Side chains at the interface of a minibinder and a tail protein

The binder covers a mostly helical surface of its target, a tail protein, where aromatic and aliphatic side chains are bordered by polar and charged ones. The target sequence shown may be a single domain of that protein.

Target sequence: MSNLMIQIHSPSHLVAVIQGLAVGSFEKRYGAMKTADVVNIFAFVTQDLTPEQLVVGINTMANKGFCPDAALFRRWCLGLASFSHDDTISDSYRGKSGALGNILKWIAHPKNTVITVAEKQAYDATYHLWQDIKSEHDKWRAENAFKDEYELIVNRFVKDGITCQVYTPPPAIENKPNDEHWPVSKDRQDEIFATLGKITGRLV

Starting minibinder, 81 residues: SPQYNFDSEELLDMHEVFMDVLRDVLDEQPDIPFEDLAAEVRRRLRERYGFDEAQADFSQNFLRNRFGDMTARELRAYLRQ

Co-folded model of the target and the binder:
Amino acid sequence: MSNLMIQIHSPSHLVAVIQGLAVGSFEKRYGAMKTADVVNIFAFVTQDLTPEQLVVGINTMANKGFCPDAALFRRWCLGLASFSHDDTISDSYRGKSGALGNILKWIAHPKNTVITVAEKQAYDATYHLWQDIKSEHDKWRAENAFKDEYELIVNRFVKDGITCQVYTPPPAIENKPNDEHWPVSKDRQDEIFATLGKITGRLV
Amino acid sequence: SPQYNFDSEELLDMHEVFMDVLRDVLDEQPDIPFEDLAAEVRRRLRERYGFDEAQADFSQNFLRNRFGDMTARELRAYLRQ
């Protein structure tokens, strides 16, 4: 078990320590990014953590032997690192805001966006709210309902031991799925895309 | 100060959306006073991107703590380099 007593002084220092402990995997994950961008991501996800929690995260990383993404590092800092199968299953799923971003991208570009089974099920459960977006309030309602349904679905999948799966549309055969199972009709797609604005284009 | 309980993917997506909103506001209003910047970023996150109160607080706290010593023009230049 690693027992490093490194005191972290800044987000830049934290990233330097992470890089030093996992040089190869750090280069693989972050080598194409500007250092300042990596520092800002790690600063963002650890802004509310104590120095003692940062040390826990560093020691966890030293024991696991690879460079995490910033959010996984935060989980390690919080003592949420587990070698159990259940934590691995939970970590395979996007958070609700990430899932929303992905489903919005899919609504705008359904043939060019990969979504998960959980995201598709959450969209299907809230399908009626996406049909008639005329205002920011309608948008907010559909988005929040999607996030709520997504959390319920992911909680069920995690309890059942189901890791995150990519959604594969049914094969196109004589019994063609109706338009209700796509993001919306083409006319409605144009309305939602216009109302949603930059968020859809940016999340692509 | 409170510690927040966000999912791993949620945090990364929050950061990405926050940075893009921040850049958008700075591009539109390069001389915006910092507290007006912080309020407008929070407003867009809440109203346009579905951030709840905790997500918006987390993002606004980051903006203030990390970039609060900069003018809007300085911050825009920093983010563009």

All structures and binding outcomes here are computed predictions, and none comes from an experiment.

At the start, the binder's helix 1 lies against target I41, F44, V45, A71 and R74, while helix 3 meets target N40, A43, F44 and the loop residues Q47 and D48. Every swap is made in the binder, and each trial is compared with the baseline, the best design up to that point.

1. The swaps are E to S at position 10 in helix 1 and A to R at position 54 in helix 3. Neither old residue keeps a contact with the target. Together they are predicted to boost binding, and both enter the baseline. The binder shifts on the target, but neither new residue makes a lasting contact, so the contacts do not explain the gain or assign it to either swap.

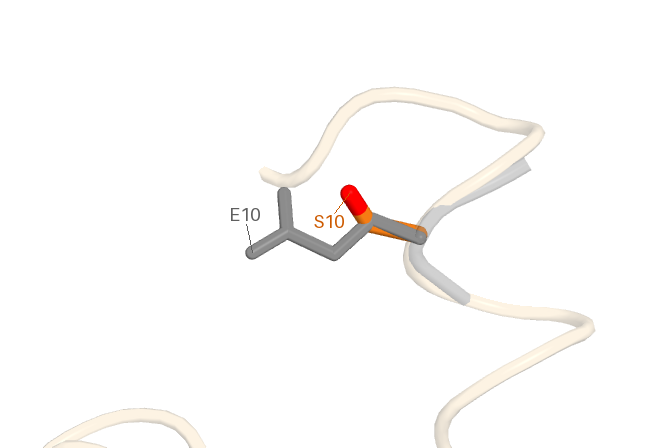
E to S at binder position 10, with the old side chain gray and the new one orange; target residues are blue in close-ups, but none is near enough to appear here. Throughout, dashed lines are the polar contacts of just the one model drawn; some don't hold up in repeat predictions, and the text doesn't count them.

2. Next is F to H at position 58 in helix 3, where the phenylalanine rests against target F44, Q47 and D48 and its backbone hydrogen-bonds to Q47. The modelled interaction gets much weaker, and the swap is dropped. The histidine holds no steady contact, the binder moves, and binder Y4 loses its backbone hydrogen bond to target R74. A smaller, more polar ring may be too poor an anchor in this particular baseline.

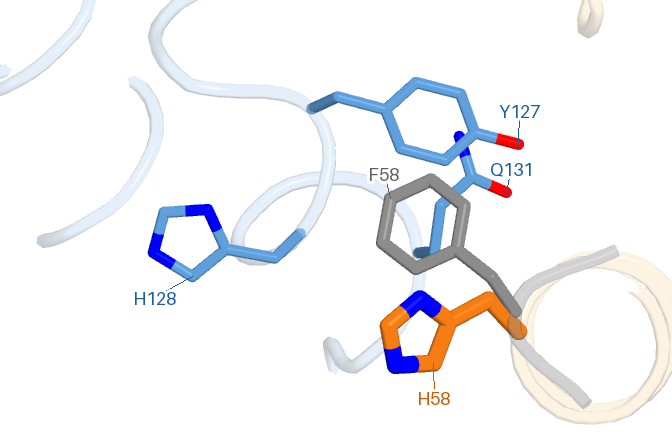
F to H at binder position 58, with target Y127, H128 and Q131.

3. This trial pairs F to R at position 58 with R to Q at position 66, both in helix 3. Binder F58 covers target F44, Q47 and D48, while binder R66 touches target P11 and hydrogen-bonds to target N40. The pair is computed to be highly unfavorable and is discarded. The binder cannot be placed reliably, and the loss of the ring, of the long arginine or of both could be responsible.

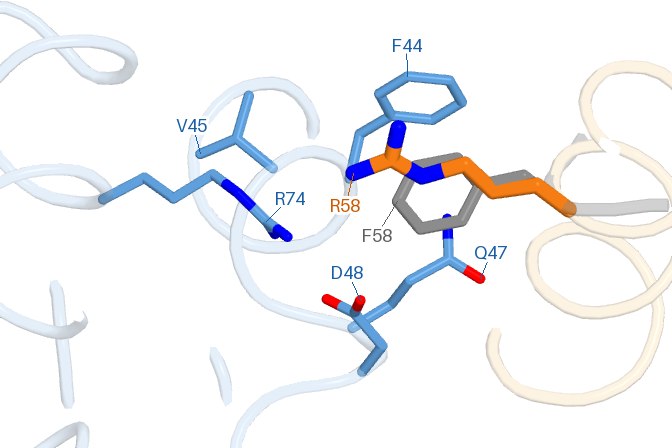
F to R at binder position 58, with target F44, V45, Q47, D48 and R74.

4. In helix 1, H to F at position 15 replaces a histidine that lies against target I41 and F44. The modelled interaction gets stronger, and F15 joins the baseline. The new ring keeps those partners and adds target N40, while binder L11 gains contact with target V45. Phenylalanine probably suits this greasy patch because it has no ring nitrogens that must give up water on burial.

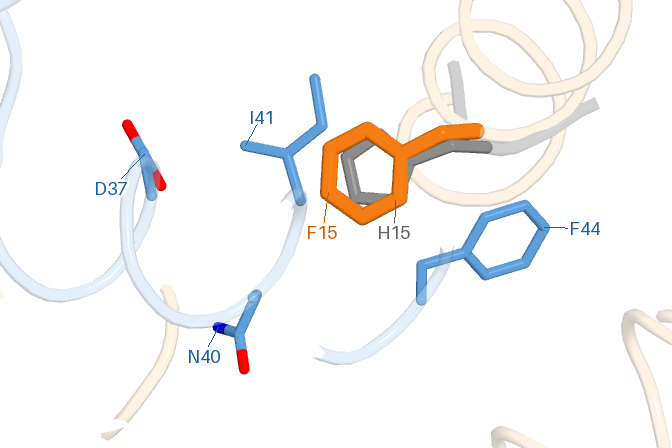
H to F at binder position 15, with target D37, N40, I41 and F44.

5. F to Y at position 58 adds a hydroxyl to the ring that meets target F44, Q47 and D48. Predicted binding is about the same, so the baseline keeps phenylalanine. The tyrosine retains those neighbors and hydrogen-bonds to the backbone of target F44, while its own backbone bonds to target Q47. Elsewhere, binder F18 settles against target F44, and binder D7 approaches the like-charged target E151. That repulsion, or the cost of burying a hydroxyl, may offset the new bonds.

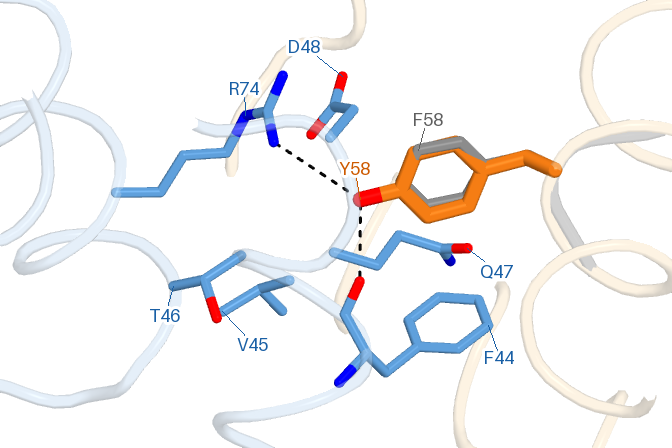
F to Y at binder position 58, with target F44, Q47 and D48 among its neighbors.

6. Two swaps come together, Q to Y at position 3 and F to M at position 15. Binder Q3, in the opening loop, hydrogen-bonds to target Q53, and binder F15 sits against target N40, I41 and F44. The combination is predicted to diminish binding sharply and is not kept. No dependable arrangement of the complex emerges. Flexible methionine may be a poor substitute for a flat ring, but the loop swap could also be at fault.

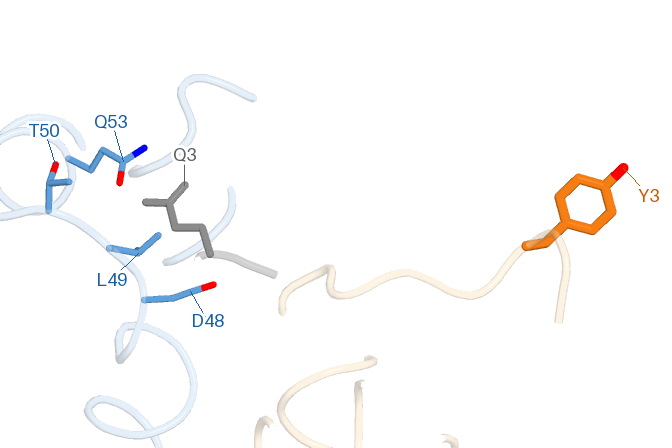
Q to Y at binder position 3, with target D48, L49, T50 and Q53.

7. Helix 3 receives S to I at position 59 and F to H at position 62. The serine only grazes target F44, whereas the phenylalanine lies across target A43, F44 and Q47, with a backbone hydrogen bond to Q47. The modelled interaction becomes far weaker, leaving the baseline unchanged. The binder's position is now uncertain. Crowding by the branched isoleucine and a polar ring on a nonpolar surface are both plausible causes.

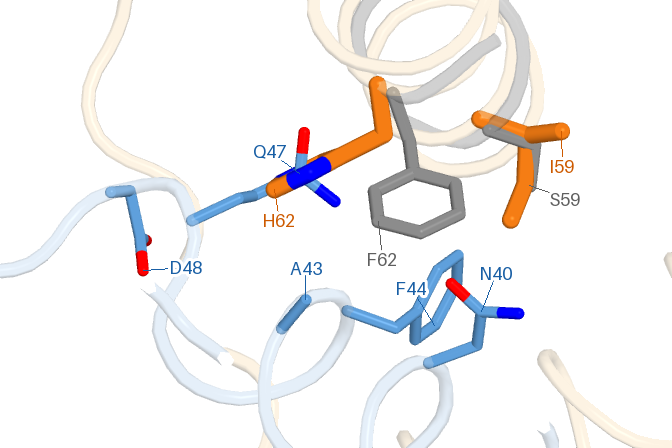
S to I at binder position 59 and F to H at position 62, with target N40, A43, F44, Q47 and D48.

8. F to R at position 15 exchanges the ring against target N40, I41 and F44 for a long, charged side chain. This is computed to be strongly unfavorable, and the phenylalanine stays. There is no trustworthy structure to inspect, but the likely problem is a charge placed against hydrophobic side chains, which fits the earlier preference for phenylalanine over histidine.

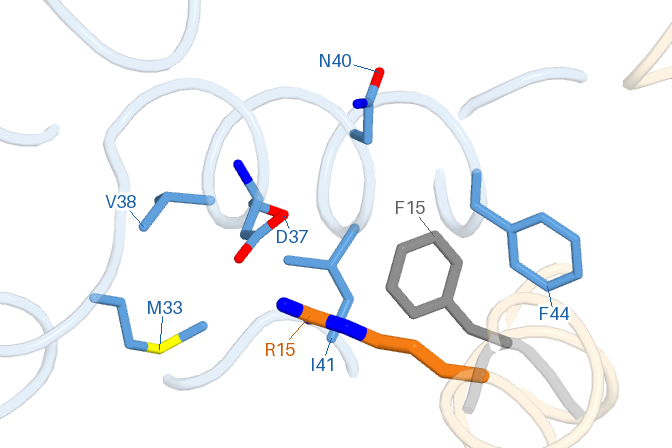
F to R at binder position 15, with target D37, N40, I41 and F44 among its neighbors.

9. Further along helix 1, F to E at position 18 replaces a ring that only brushes target F44. The swap is predicted to diminish binding greatly and is set aside. The glutamate touches that residue just as lightly, and the binder shifts. Direct contacts explain little here; the phenylalanine may support the binder's own core or its neighboring interface residues.

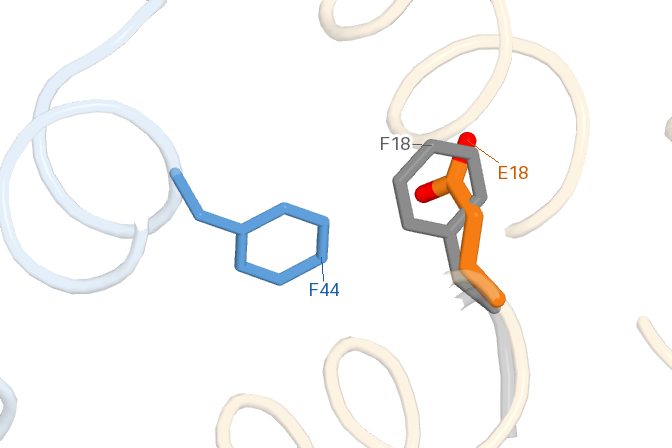
F to E at binder position 18, with target F44.

10. F to H at position 58 returns, now on the baseline carrying F15, where the old ring still meets target F44, Q47 and D48. The modelled interaction is essentially unchanged, and the baseline stands. In a shifted pose, the histidine touches target F44 and hydrogen-bonds to its backbone, while its own backbone bonds to target Q47. Binder S8, F18 and F62 gain contacts with target R74, F44 and N40, respectively. Only position 15 differs from trial 2, so phenylalanine there may steady the interface enough to tolerate this histidine.

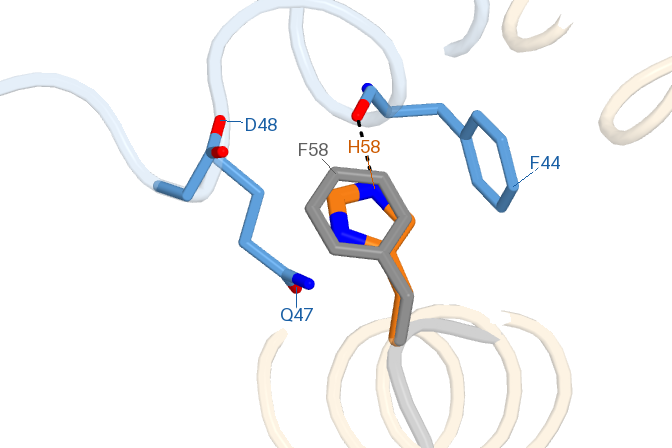
F to H at binder position 58, with target F44, Q47 and D48.

11. Here F to V at position 62 accompanies R to Q at position 80. Binder F62 spans target A43, F44 and Q47, and binder R80, in helix 4, hydrogen-bonds through its backbone to target K34. The pair is computed to be very unfavorable, and neither swap is kept. Valine retains the backbone bond to target Q47 but rests only against target F44, and the glutamine scarcely reaches target K34. Binder S8 and L11 also lose contact with target A71 and R74, respectively. Valine may be too short to replace the ring, although its effect is not isolated.

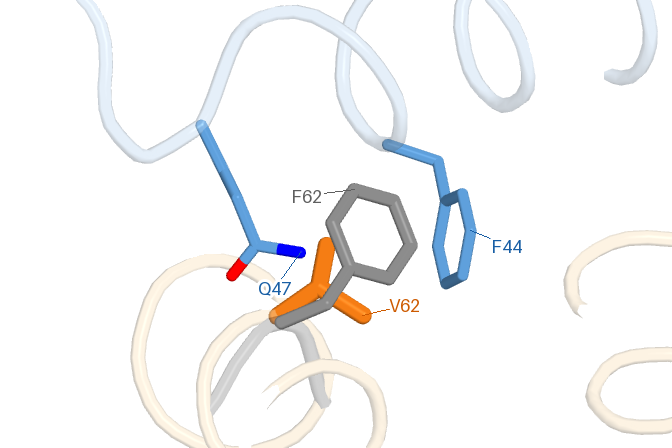
F to V at binder position 62, with target F44 and Q47.

12. Helix 1 takes E to D at position 9 and M to R at position 14. The glutamate forms a salt bridge with target R75, and the methionine leans on target F44. The modelled interaction gets much weaker, so both old residues stay. Neither replacement holds a contact, the binder moves, and binder Y4, R66 and Y78 lose their links to target R74, P11 and N40, respectively. Aspartate may be too short for the salt bridge, arginine too polar for the methionine's place, or both.

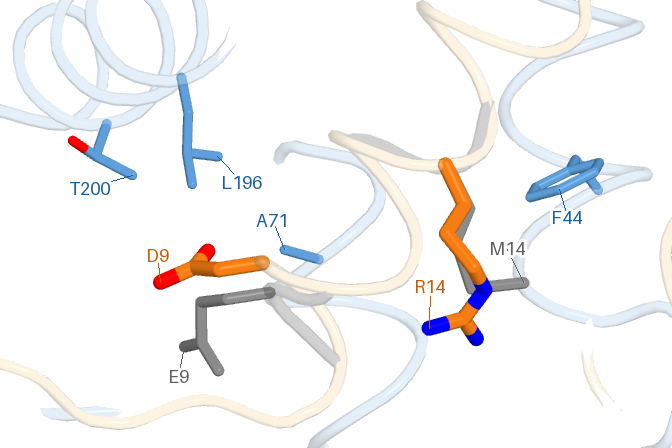
E to D at binder position 9 and M to R at position 14, with target F44, A71, L196 and T200.

13. R to F at position 66 changes the arginine that lies along target P11 and A43 and hydrogen-bonds to target N40. It is predicted to diminish binding severely and is dropped. The binder has no well-defined placement. A phenyl ring cannot supply the arginine's hydrogen bond, and its rigid shape may also fit poorly.

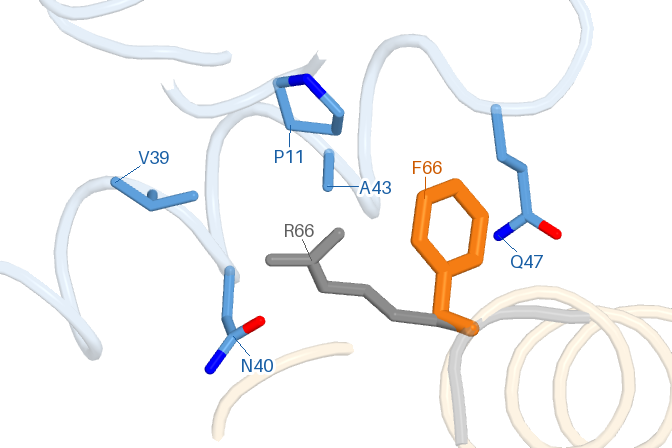
R to F at binder position 66, with target P11, V39, N40, A43 and Q47.

14. R to M at position 66 puts a flexible, uncharged chain in place of the same arginine beside target P11, N40 and A43. The result is again computed to be highly unfavorable, and the arginine remains. The complex cannot be modelled with confidence. Since neither a rigid nor a flexible nonpolar residue serves, arginine's hydrogen bonding, charge or reach probably matters.

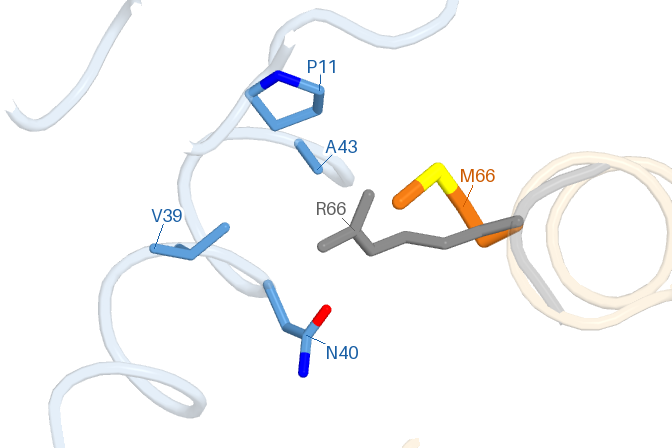
R to M at binder position 66, with target P11, V39, N40 and A43.

15. The swaps are Q to W at position 3 and F to W at position 62. The glutamine hydrogen-bonds to target Q53, and the phenylalanine covers target A43, F44 and Q47. A far weaker modelled interaction follows, and the baseline is retained. No reliable binding geometry is found. Tryptophan may be too bulky at position 62, though the change at position 3 prevents a firm conclusion.

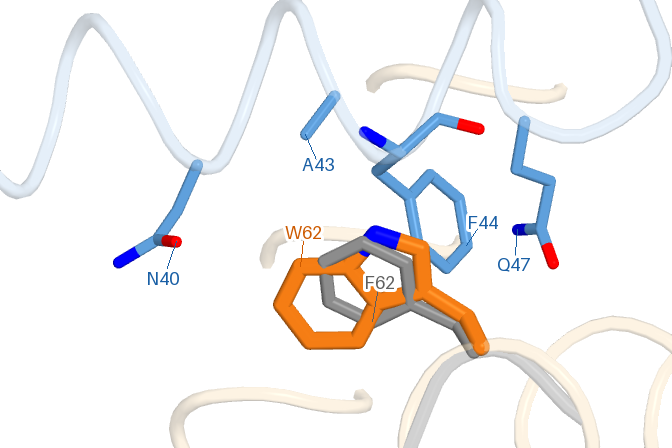
F to W at binder position 62, with target N40, A43, F44 and Q47.

16. S to G at position 8 in helix 1 is combined with F to Y at position 58. The serine touches target A71, and the phenylalanine meets target F44, Q47 and D48. The pair is predicted to boost binding and enters the baseline. Glycine only skims target A71 and R74. Tyrosine makes the contacts seen in trial 5 and adds a hydrogen bond to target D48. Binder L11 reaches target F44, and the backbone bond to target R74 passes from binder Y4 to binder F6. Tyrosine alone makes little difference, so removing the serine side chain may let the interface settle more favorably, but glycine is not tested by itself.

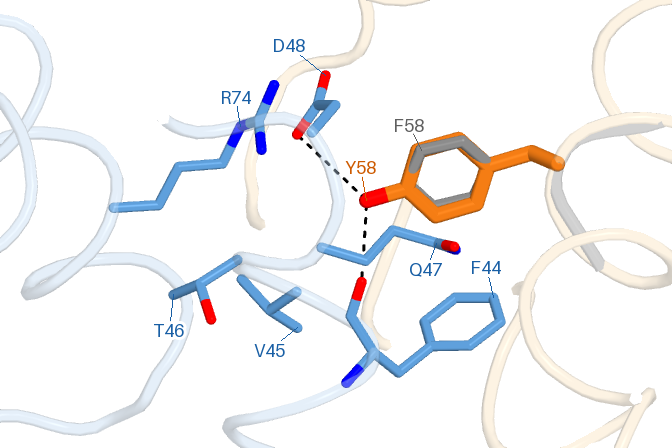
F to Y at binder position 58, with target F44, V45, T46, Q47, D48 and R74.

17. In the opening loop, Y to N at position 4 replaces a ring resting against target D48. Predicted binding hardly changes, and the baseline keeps tyrosine. The asparagine makes only glancing contact with target D48 and R74, which suggests that the ring contributes little.

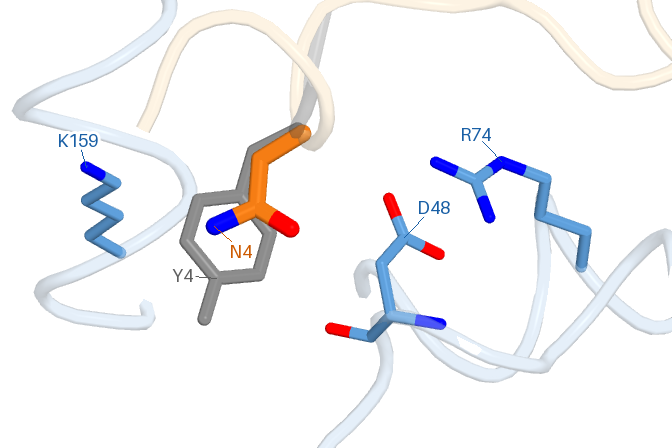
Y to N at binder position 4, with target D48, R74 and K159.

The best design overall is that of trial 16, which differs from the start by carrying G8, S10, F15, R54 and Y58. Its interface is modelled with confidence, and its predicted binding is far stronger than that of the starting design.

Final sequence: SPQYNFDGESLLDMFEVFMDVLRDVLDEQPDIPFEDLAAEVRRRLRERYGFDERQADYSQNFLRNRFGDMTARELRAYLRQ

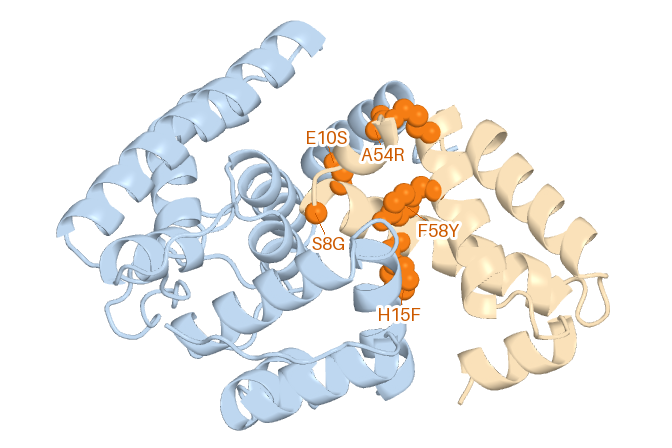
The whole final complex, with the target pale blue, the binder pale orange and the side chains that differ from the start as orange spheres.

The predictions favor a binder that surrounds target F44 with hydrophobic side chains: L11, M14 and F15 from helix 1, and Y58 and F62 from helix 3. Binder L12 extends this cover to target V45 and A71. At position 15, phenylalanine is preferred to histidine and greatly preferred to arginine. Position 58 suits an aromatic ring, with tyrosine doing best when paired with glycine at position 8, and histidine tolerated only alongside F15. Phenylalanine at position 62 and methionine at position 14 are the safer choices, although their replacements all come with a second swap.

Around this center, the predictions favor arginine at position 66, hydrogen-bonded to target N40. The final model also bonds binder Y78 to target N40, and the binder's backbone to target K34 and R74. The changes to avoid are those computed to be costly even alone: a nonpolar residue at position 66, arginine at position 15, and glutamate at position 18, where phenylalanine seems to matter despite its light contact with the target.